The starting design is a 77-residue minibinder that sits against an abasic site processing protein from Ruminococcus, pairing one of its strands with a target strand and laying its N-terminal loop along another.

Target sequence: MTDSWYRRRCVIPASWYYEWGYPVYDDDSRSITEHRNTKKVKFAIQTEGSDITYIAGLYRYEEHDGMQVPMFSVLTREAAGTVKDIHDRMPVILDKDNILEWIRPNGDPSAIVEKALSNMVFERAVDYPRFPPETITA

Starting binder: MIDVEIDRIYYPPPDPEEFYEKFILHPDKWEEFLEELRERLRDARGGAAVVLFMRLDDDGRVERIEAFYHPFRGLSR

The two are predicted to dock like this:
């Protein structure tokens, strides 16, 4: 991965992303049981205060059937901030102001990753309509 | 120190006319492009994703930004 890390970074702007996790309850909710009947549920997650969630990635071309096919990968990190309550990993989420430096070939990718955002909002996707609206939850 | 890992690899769909569009953008126009796309994403109700790539010329300078529009089917399971 070292070559793409240094020379072929990309960004995936999205309205939200999905992650599976156990339900999160408020501290003043004491109706949950200690027995393990809960299943993982799907959460829709997005950057707090932004209409667009910017996901960091790497890309490269691969040859398939004589054609050069672009491929990309999502970068993940240990979950931080509000996502820790849902899952142990999260995408590397970028601030809009860091995107050009991230995708430029001469930037310092480690420095940009250290500025990654961790203040996310989420909502259970099971509550979404068939075509989920843009939503923000705490 | 944030420890980074690769999650998974995505390929374009085999039928590009049906599942994605490619846009060629001047390096100074990508924010304007995303604002226009944001309105389309809200109207689509199912979400979509775009992948932004930077292309370099032979001297290592930014030549253009390419954007591939993927219906949400290409990024979700």
């Amino acid at each position: 991965m070292t070559d793409s890390w240094y020379r072929r970074r990309c960004v995936i702007p999205a309205s939200w992303y999905y992650e599976w996790g156990y339900p999160v309850y408020d501290d003043d909710s004491r109706s949950i049981t200690e027995h393990r009947n809960t299943k993982k549920v799907k959460f829709a997650i997005q950057t707090e205060g932004s209409d667009i969630t910017y996901i960091a990635g790497l890309y490269r071309y691969e040859e398939h059937d004589g054609m050069q096919v672009p491929m990309f990968s999502v970068l993940t990190r240990e979950a931080a901030g509000t996502v820790k309550d849902i899952h142990d990993r999260m995408p590397v989420i970028l601030d809009k102001d860091n995107i050009l430096e991230w995708i430029r070939p001469n930037g310092d990718p480690s420095a940009i990753v250290e500025k990654a955002l961790s203040n996310m909002v989420f909502e259970r996707a099971v509550d979404y309509p068939r075509f989920p609206p843009e939503t923000i939850t705490a | 120190m944030i420890d980074v890992e690769i999650d998974r690899i995505y390929y374009p769909p085999p039928d590009p006319e049906e599942f994605y569009e490619k846009f060629i953008l001047h390096p100074d126009k990508w924010e304007e492009f995303l604002e226009e796309l944001r309105e389309r994403l809200r109207d689509a109700r199912g979400g979509a994703a775009v992948v932004l790539f930077m292309r370099l010329d032979d001297d290592g300078r930014v030549e253009r930004i390419e954007a591939f529009y993927h219906p949400f089917r290409g990024l979700s399971r």

All structures here are predictions, and whether a change helps, hurts or leaves binding alone is likewise computed rather than measured.

In the binder's second strand, Val50 and Leu52 make backbone hydrogen bonds with target Pro13 and Val11. In its N-terminal loop, Glu5 and Asp7 do the same with target Thr76 and Val74. Its helix rests Trp30 on target Ile99 and Leu100, while Arg38 and Arg42 both form salt bridges with target Asp51. This design is the initial baseline, and each candidate is made from and compared with the baseline of the moment.

The first candidate is Leu75→Pro, at a loop position that only grazes target Ile12. It ranks better and becomes the baseline. Pro75 rests against target Tyr128, and binder Ala48 gains backbone pairing with target Ser15, though a few packing contacts elsewhere are lost. Proline restricts the backbone, so it may hold the loop in a useful shape while offering its ring to the tyrosine.

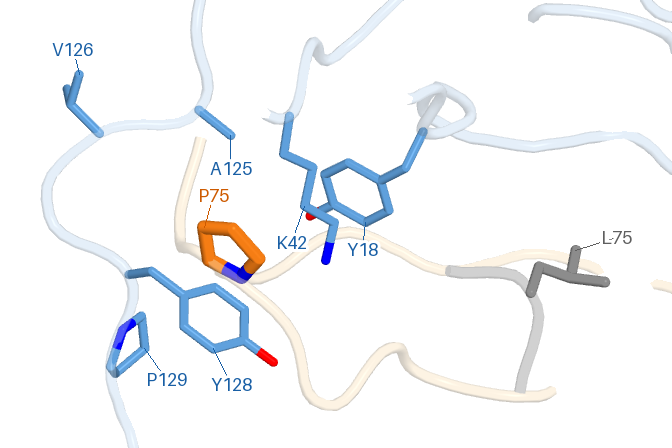
Leu75→Pro near target Tyr18, Tyr128 and Pro129, with the old binder laid onto the new pose, the old side chain gray, the new one orange and target residues blue. In every panel, a dashed line is a polar contact in that particular model; the text goes by what most predictions agree on, which may be fewer bonds.

Leu56→Ile alters a second-strand residue that contacts target Pro105. The ranking is essentially unchanged, so the baseline keeps leucine. Isoleucine reaches the same proline, suggesting that either hydrophobic shape serves here.

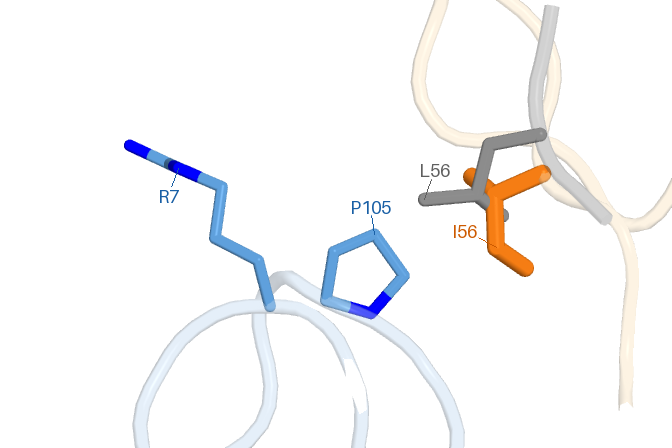
Leu56→Ile beside target Arg7 and Pro105.

Next is Asp3→Trp/Glu5→Tyr/Ala49→Val. Asp3 skims the target around Arg77, Glu5 has its backbone bond plus a salt bridge to target Arg89, and Ala49, in the second strand, sits against target Ala14. The candidate underperforms badly in silico and is dropped. It has no reliable predicted placement. Losing the salt bridge or crowding the paired strand could be responsible, but the changes cannot be separated.

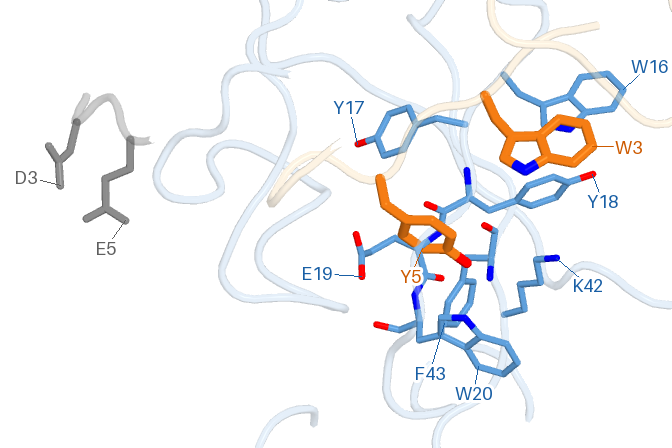
Glu5→Tyr and Asp3→Trp laid onto the earlier design's pose, with target Trp16, Tyr18 and Trp20.

Phe72→Leu replaces a binder loop residue lying against target Trp16 and Tyr18. This is computed to be unfavorable, and phenylalanine stays. The pose becomes uncertain. Since leucine is also hydrophobic, the likely loss is the broad, flat ring that suits these aromatic neighbors.

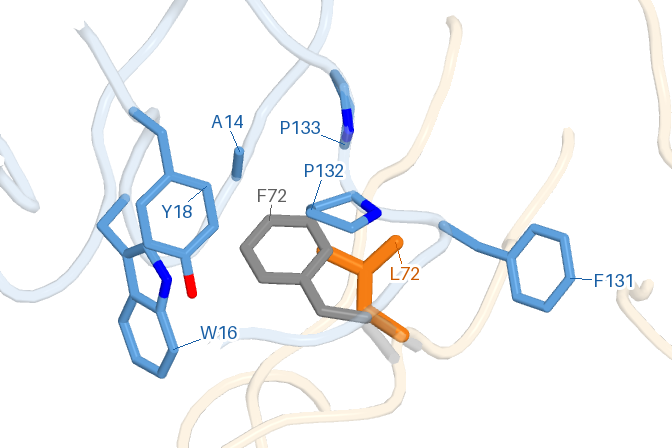
Phe72→Leu among target Trp16, Tyr18, Phe131 and Pro132.

In Leu41→Ala/Phe53→Tyr, the helix leucine touches target Pro13, Ala14 and Ile52, and the strand phenylalanine touches target Cys10, Tyr59 and Phe72. The pair ranks worse and is not kept. No dependable pose emerges. Alanine may leave a hydrophobic patch underfilled, or the added hydroxyl may fit poorly among nonpolar surfaces.

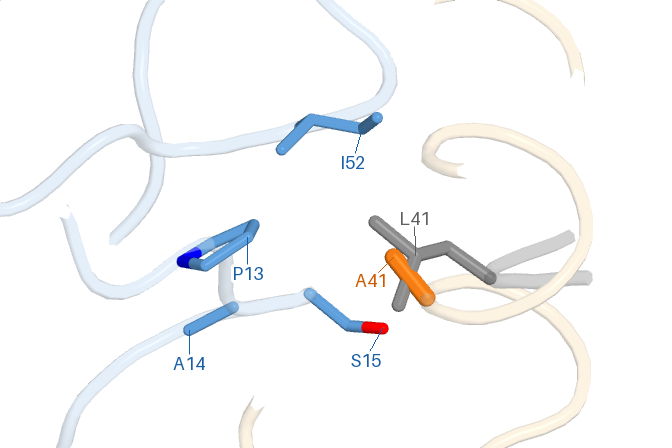
Leu41→Ala with target Pro13, Ala14, Ser15 and Ile52.

Arg45→Gln/Val50→Ser/Phe72→Glu changes a loop arginine that brushes target Trp16, the valine paired with target Pro13, and the ring on target Trp16 and Tyr18. The result is a predicted loss, leaving the baseline in place. The binder cannot be placed with confidence. Glutamate is plausibly a poor partner for an aromatic patch, and serine favors a strand less than valine does.

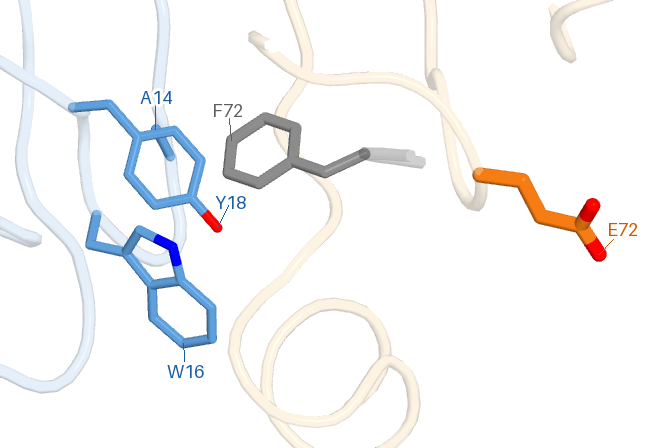
Phe72→Glu laid onto the earlier design's pose, near target Ala14, Trp16 and Tyr18.

Gly46→Pro/Ala49→Ser involves a loop glycine in faint contact with target Trp16 and Tyr18, and the alanine on target Ala14. It is far inferior by the score and is discarded. Without a trustworthy pose the reason is a guess: proline may forbid the turn leading into the strand, or serine may put a polar group in a tight spot.

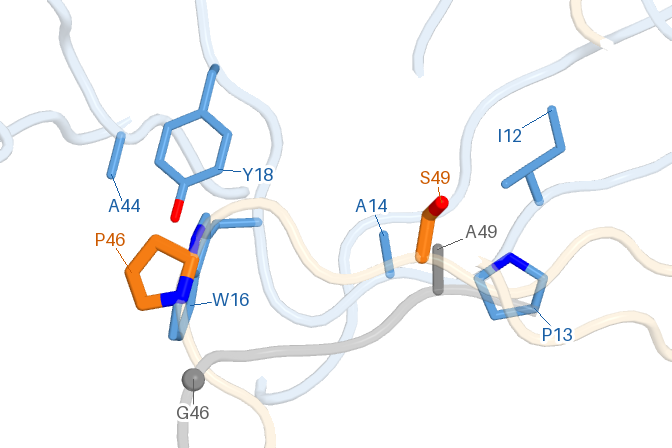
Gly46→Pro/Ala49→Ser laid onto the earlier design's pose, with target Pro13, Ala14, Trp16 and Tyr18.

Phe72→Ile puts a beta-branched side chain where the binder's ring meets target Trp16 and Tyr18. It ranks worse, so the baseline holds. The placement is again unresolved. Together with the leucine result, this suggests that hydrophobicity alone does not satisfy this patch.

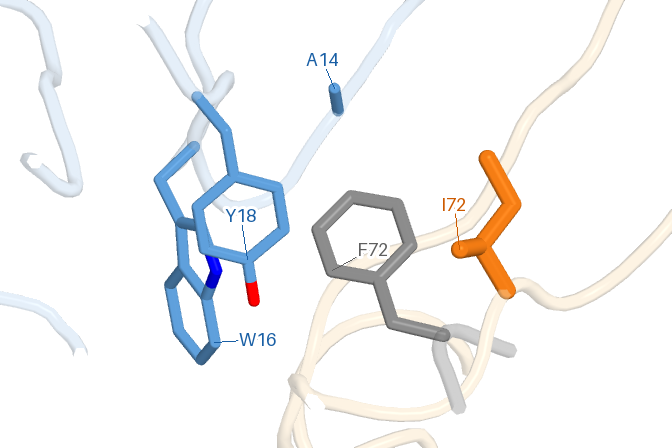
Phe72→Ile beside target Ala14, Trp16 and Tyr18.

Leu41→Val shortens the helix residue that covers target Pro13, Ala14 and Ile52. The change is computed to be unfavorable and is left out. Valine touches target Ala14 and Ser15 but no longer reaches Pro13 or Ile52, and the binder's contacts with target Tyr18 and Tyr128 also fall away. Leucine's extra length seems to bridge the gap between helix and target.

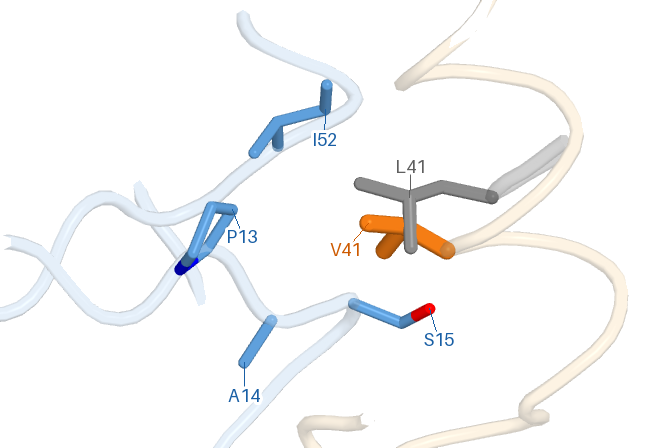
Leu41→Val with target Pro13, Ala14, Ser15 and Ile52.

Arg42→Tyr/Met54→Leu changes a helix arginine salt-bridged to target Asp51 and a strand methionine resting on target Ile103. This candidate outperforms the baseline in silico, and both changes carry forward. Tyr42 hydrogen-bonds to the backbone of target Ser15 and Asp51 and leans on Trp16, while Leu54 keeps methionine's contacts. Tyrosine's wider footprint is a tempting explanation, but the less flexible leucine could also contribute.

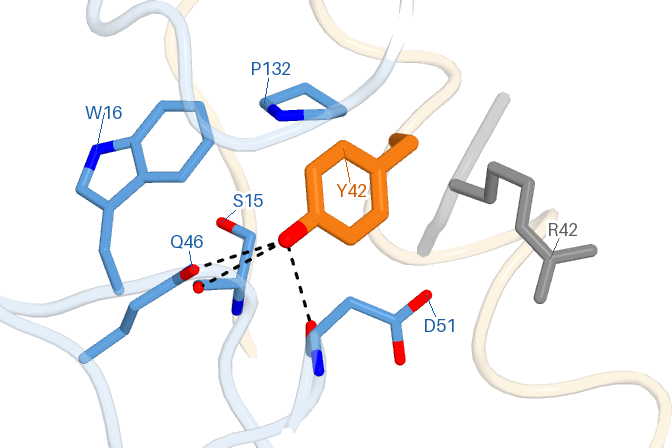
Arg42→Tyr among target Ser15, Trp16, Gln46 and Asp51.

Arg73→Glu reverses the charge of a loop residue that just reaches target Tyr128. It brings a large predicted loss and is not adopted. The resulting pose is unreliable, and arginine's marginal contact does not explain so large an effect.

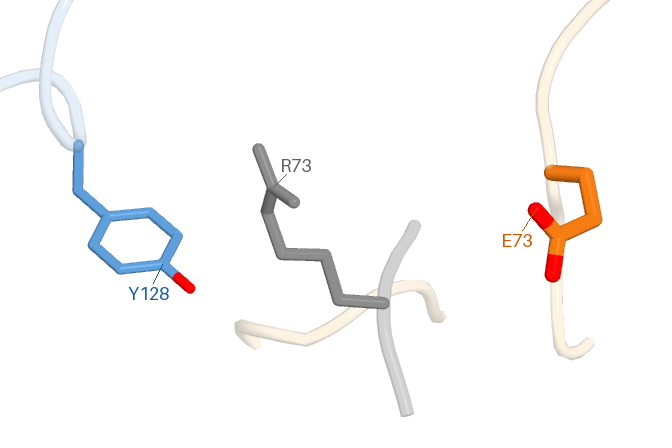
Arg73→Glu laid onto the earlier design's pose, near target Tyr128.

Leu41→Phe/Ala48→Lys enlarges both the leucine on target Pro13, Ala14 and Ile52 and the strand alanine paired with target Ser15. It ranks far worse and is set aside. No clear binding arrangement is predicted. Both positions lie close to the target's backbone, so crowding at either is a reasonable suspicion.

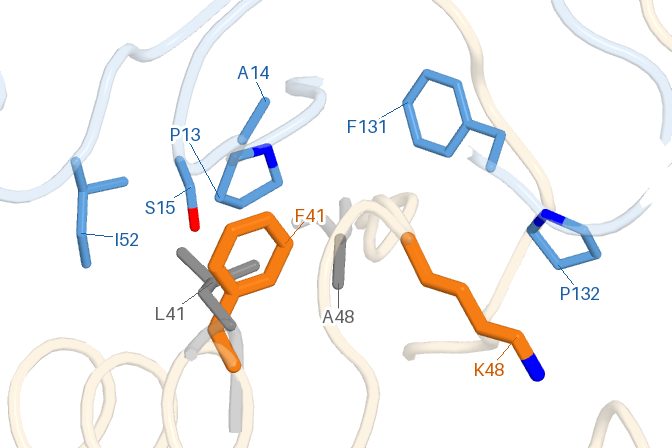
Leu41→Phe/Ala48→Lys with target Pro13, Ala14, Ser15, Ile52 and Phe131.

Glu5→Gln/Tyr10→Gln/Arg45→Trp changes three loop residues. In the current baseline, Glu5 only brushes target Val74, Tyr10 lies on target Phe72, and Arg45 lies on target Tyr128. The combination is inferior by the score and goes no further. Gln5 bonds with target Thr76, Gln10 hydrogen-bonds to target Arg60, and Trp45 meets target Pro129 and Phe131. However, binder Phe53 loses target Tyr61 and Phe72, so the new contacts may not repay the lost aromatic packing.

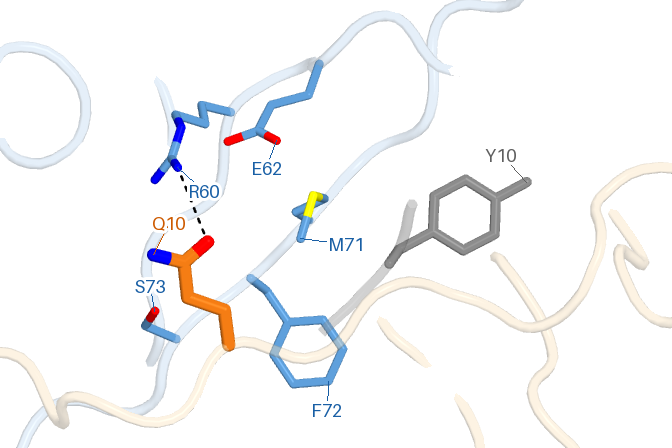
Tyr10→Gln near target Arg60, Met71 and Phe72, with the old binder laid onto the new pose.

Arg55→His replaces a second-strand residue that lies against target Tyr61 and hydrogen-bonds to it. It is computed to be favorable and joins the baseline. His55 makes only a glancing contact with target Tyr59, binder Leu54 loses its backbone bond to that tyrosine, and binder Leu56 moves from target Pro105 to Ile103 and Arg104. The end of the strand may settle more comfortably, but the contacts do not clearly account for the gain.

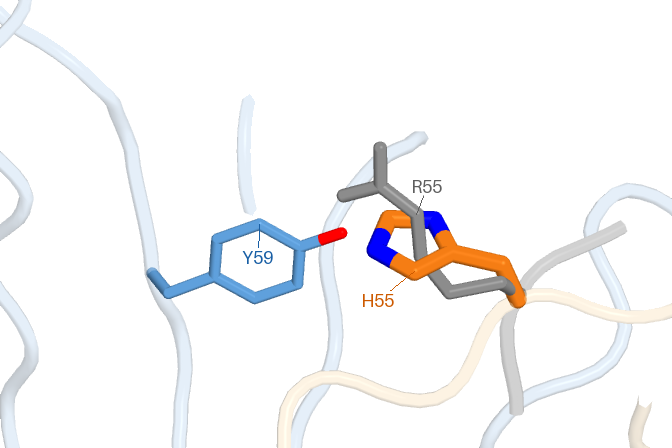
Arg55→His beside target Tyr59, with the old binder laid onto the new pose.

His70→Trp/Phe72→Pro alters a third-strand histidine that skims target Thr135 and the loop phenylalanine on target Trp16, Tyr18 and Pro132. The candidate underperforms heavily in silico, and neither change is kept. The pose shifts, with Trp70 finding target Pro132 and Pro72 holding no consistent contact. Vacating the aromatic patch is a likely contributor, given the single changes at binder position 72.

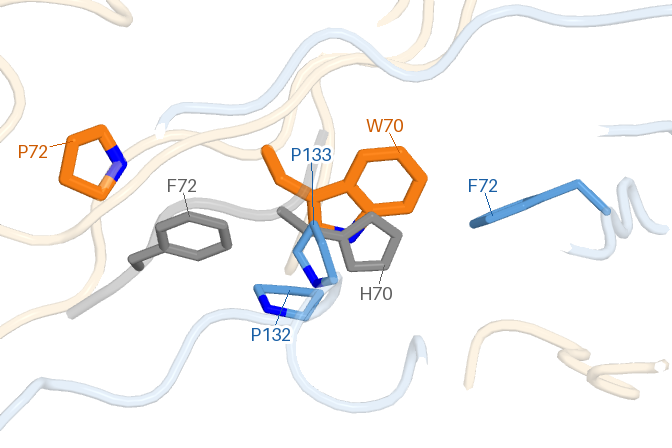
His70→Trp/Phe72→Pro with target Phe72, Pro132 and Pro133, the old binder laid onto the new pose.

In Arg38→Glu/Tyr42→Arg/Arg73→Glu, helix residue Arg38 touches target Ile52 and salt-bridges to Asp51. Tyr42 bonds to target Ser15, Gln46 and Asp51, and Arg73 lightly contacts target Pro129, Arg130 and Pro132. The set yields a predicted gain and becomes the baseline. Glu38 keeps the Ile52 contact, hydrogen-bonds to target Tyr54 and forms a salt bridge with target Lys96. The restored Arg42 pairs with target Asp51, and Glu73 with target Arg130. Each charge now has its own opposite partner, which plausibly explains the result. No single change can take the credit, and Arg73→Glu alone ranks far worse on an earlier baseline, so its effect appears to depend on context.

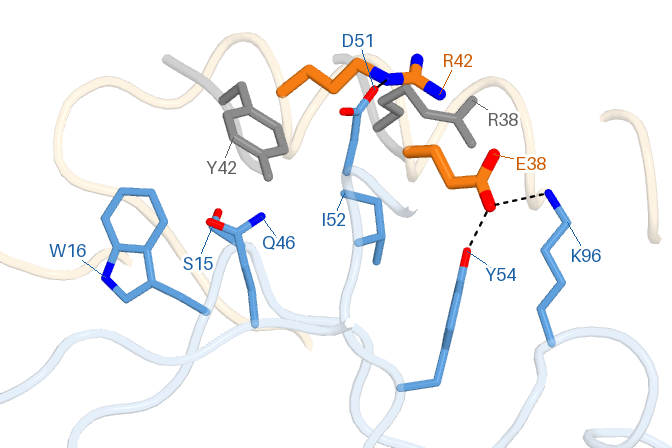
Arg38→Glu and Tyr42→Arg with target Asp51, Ile52, Tyr54 and Lys96.

Ala49→Pro changes the strand residue lying against target Ala14. It ranks far worse, and alanine stays. Pro49 contacts target Ile136 instead, binder Ala48 loses its backbone bonds to target Ser15, and binder Phe72 loses target Trp16. Proline's ring and missing amide hydrogen probably distort the strand where it needs to pair.

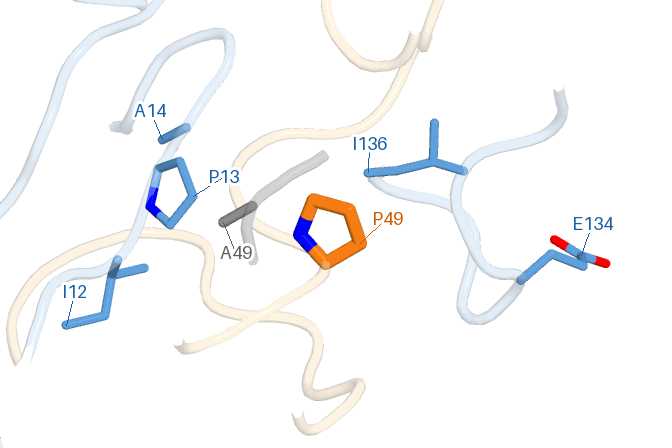
Ala49→Pro near target Pro13, Ala14 and Ile136.

The best design overall carries Arg38→Glu/Met54→Leu/Arg55→His/Arg73→Glu/Leu75→Pro, with position 42 back at its original arginine. It ranks far better than the start, and its interface is predicted with confidence.

Final binder: MIDVEIDRIYYPPPDPEEFYEKFILHPDKWEEFLEELEERLRDARGGAAVVLFLHLDDDGRVERIEAFYHPFEGPSR

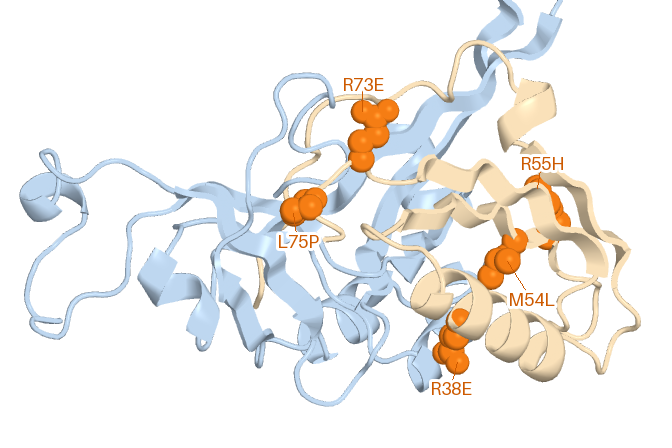
The whole final complex, with the target pale blue, the binder pale orange and side chains that differ from the start as orange spheres.

For this target, the predictions favor a binder anchored by backbone pairing in two places: binder residues 48, 50 and 52 along target Ser15, Pro13 and Val11, and binder residues 5, 7 and 10 along target Thr76, Val74 and Phe72. Alanine looks safest at binder positions 48 and 49, although only proline at 49 is tested alone. Around that frame, they favor an aromatic ring at 72 for target Trp16 and Tyr18, leucine at 41 to reach target Pro13 and Ile52, proline at 75 beside target Tyr128, and histidine over arginine at 55. Binder Trp30, Phe53, Leu54 and Leu56 supply further hydrophobic contact, with isoleucine tolerated at 56.

Charges are favored as a matched set, with binder Glu38, Arg42 and Glu73 facing target Lys96, Asp51 and Arg130. The predictions argue against reversing the charge at binder position 73 on its own, shortening Leu41, removing the ring at 72, or putting proline, and probably added bulk, at the start of the paired strand.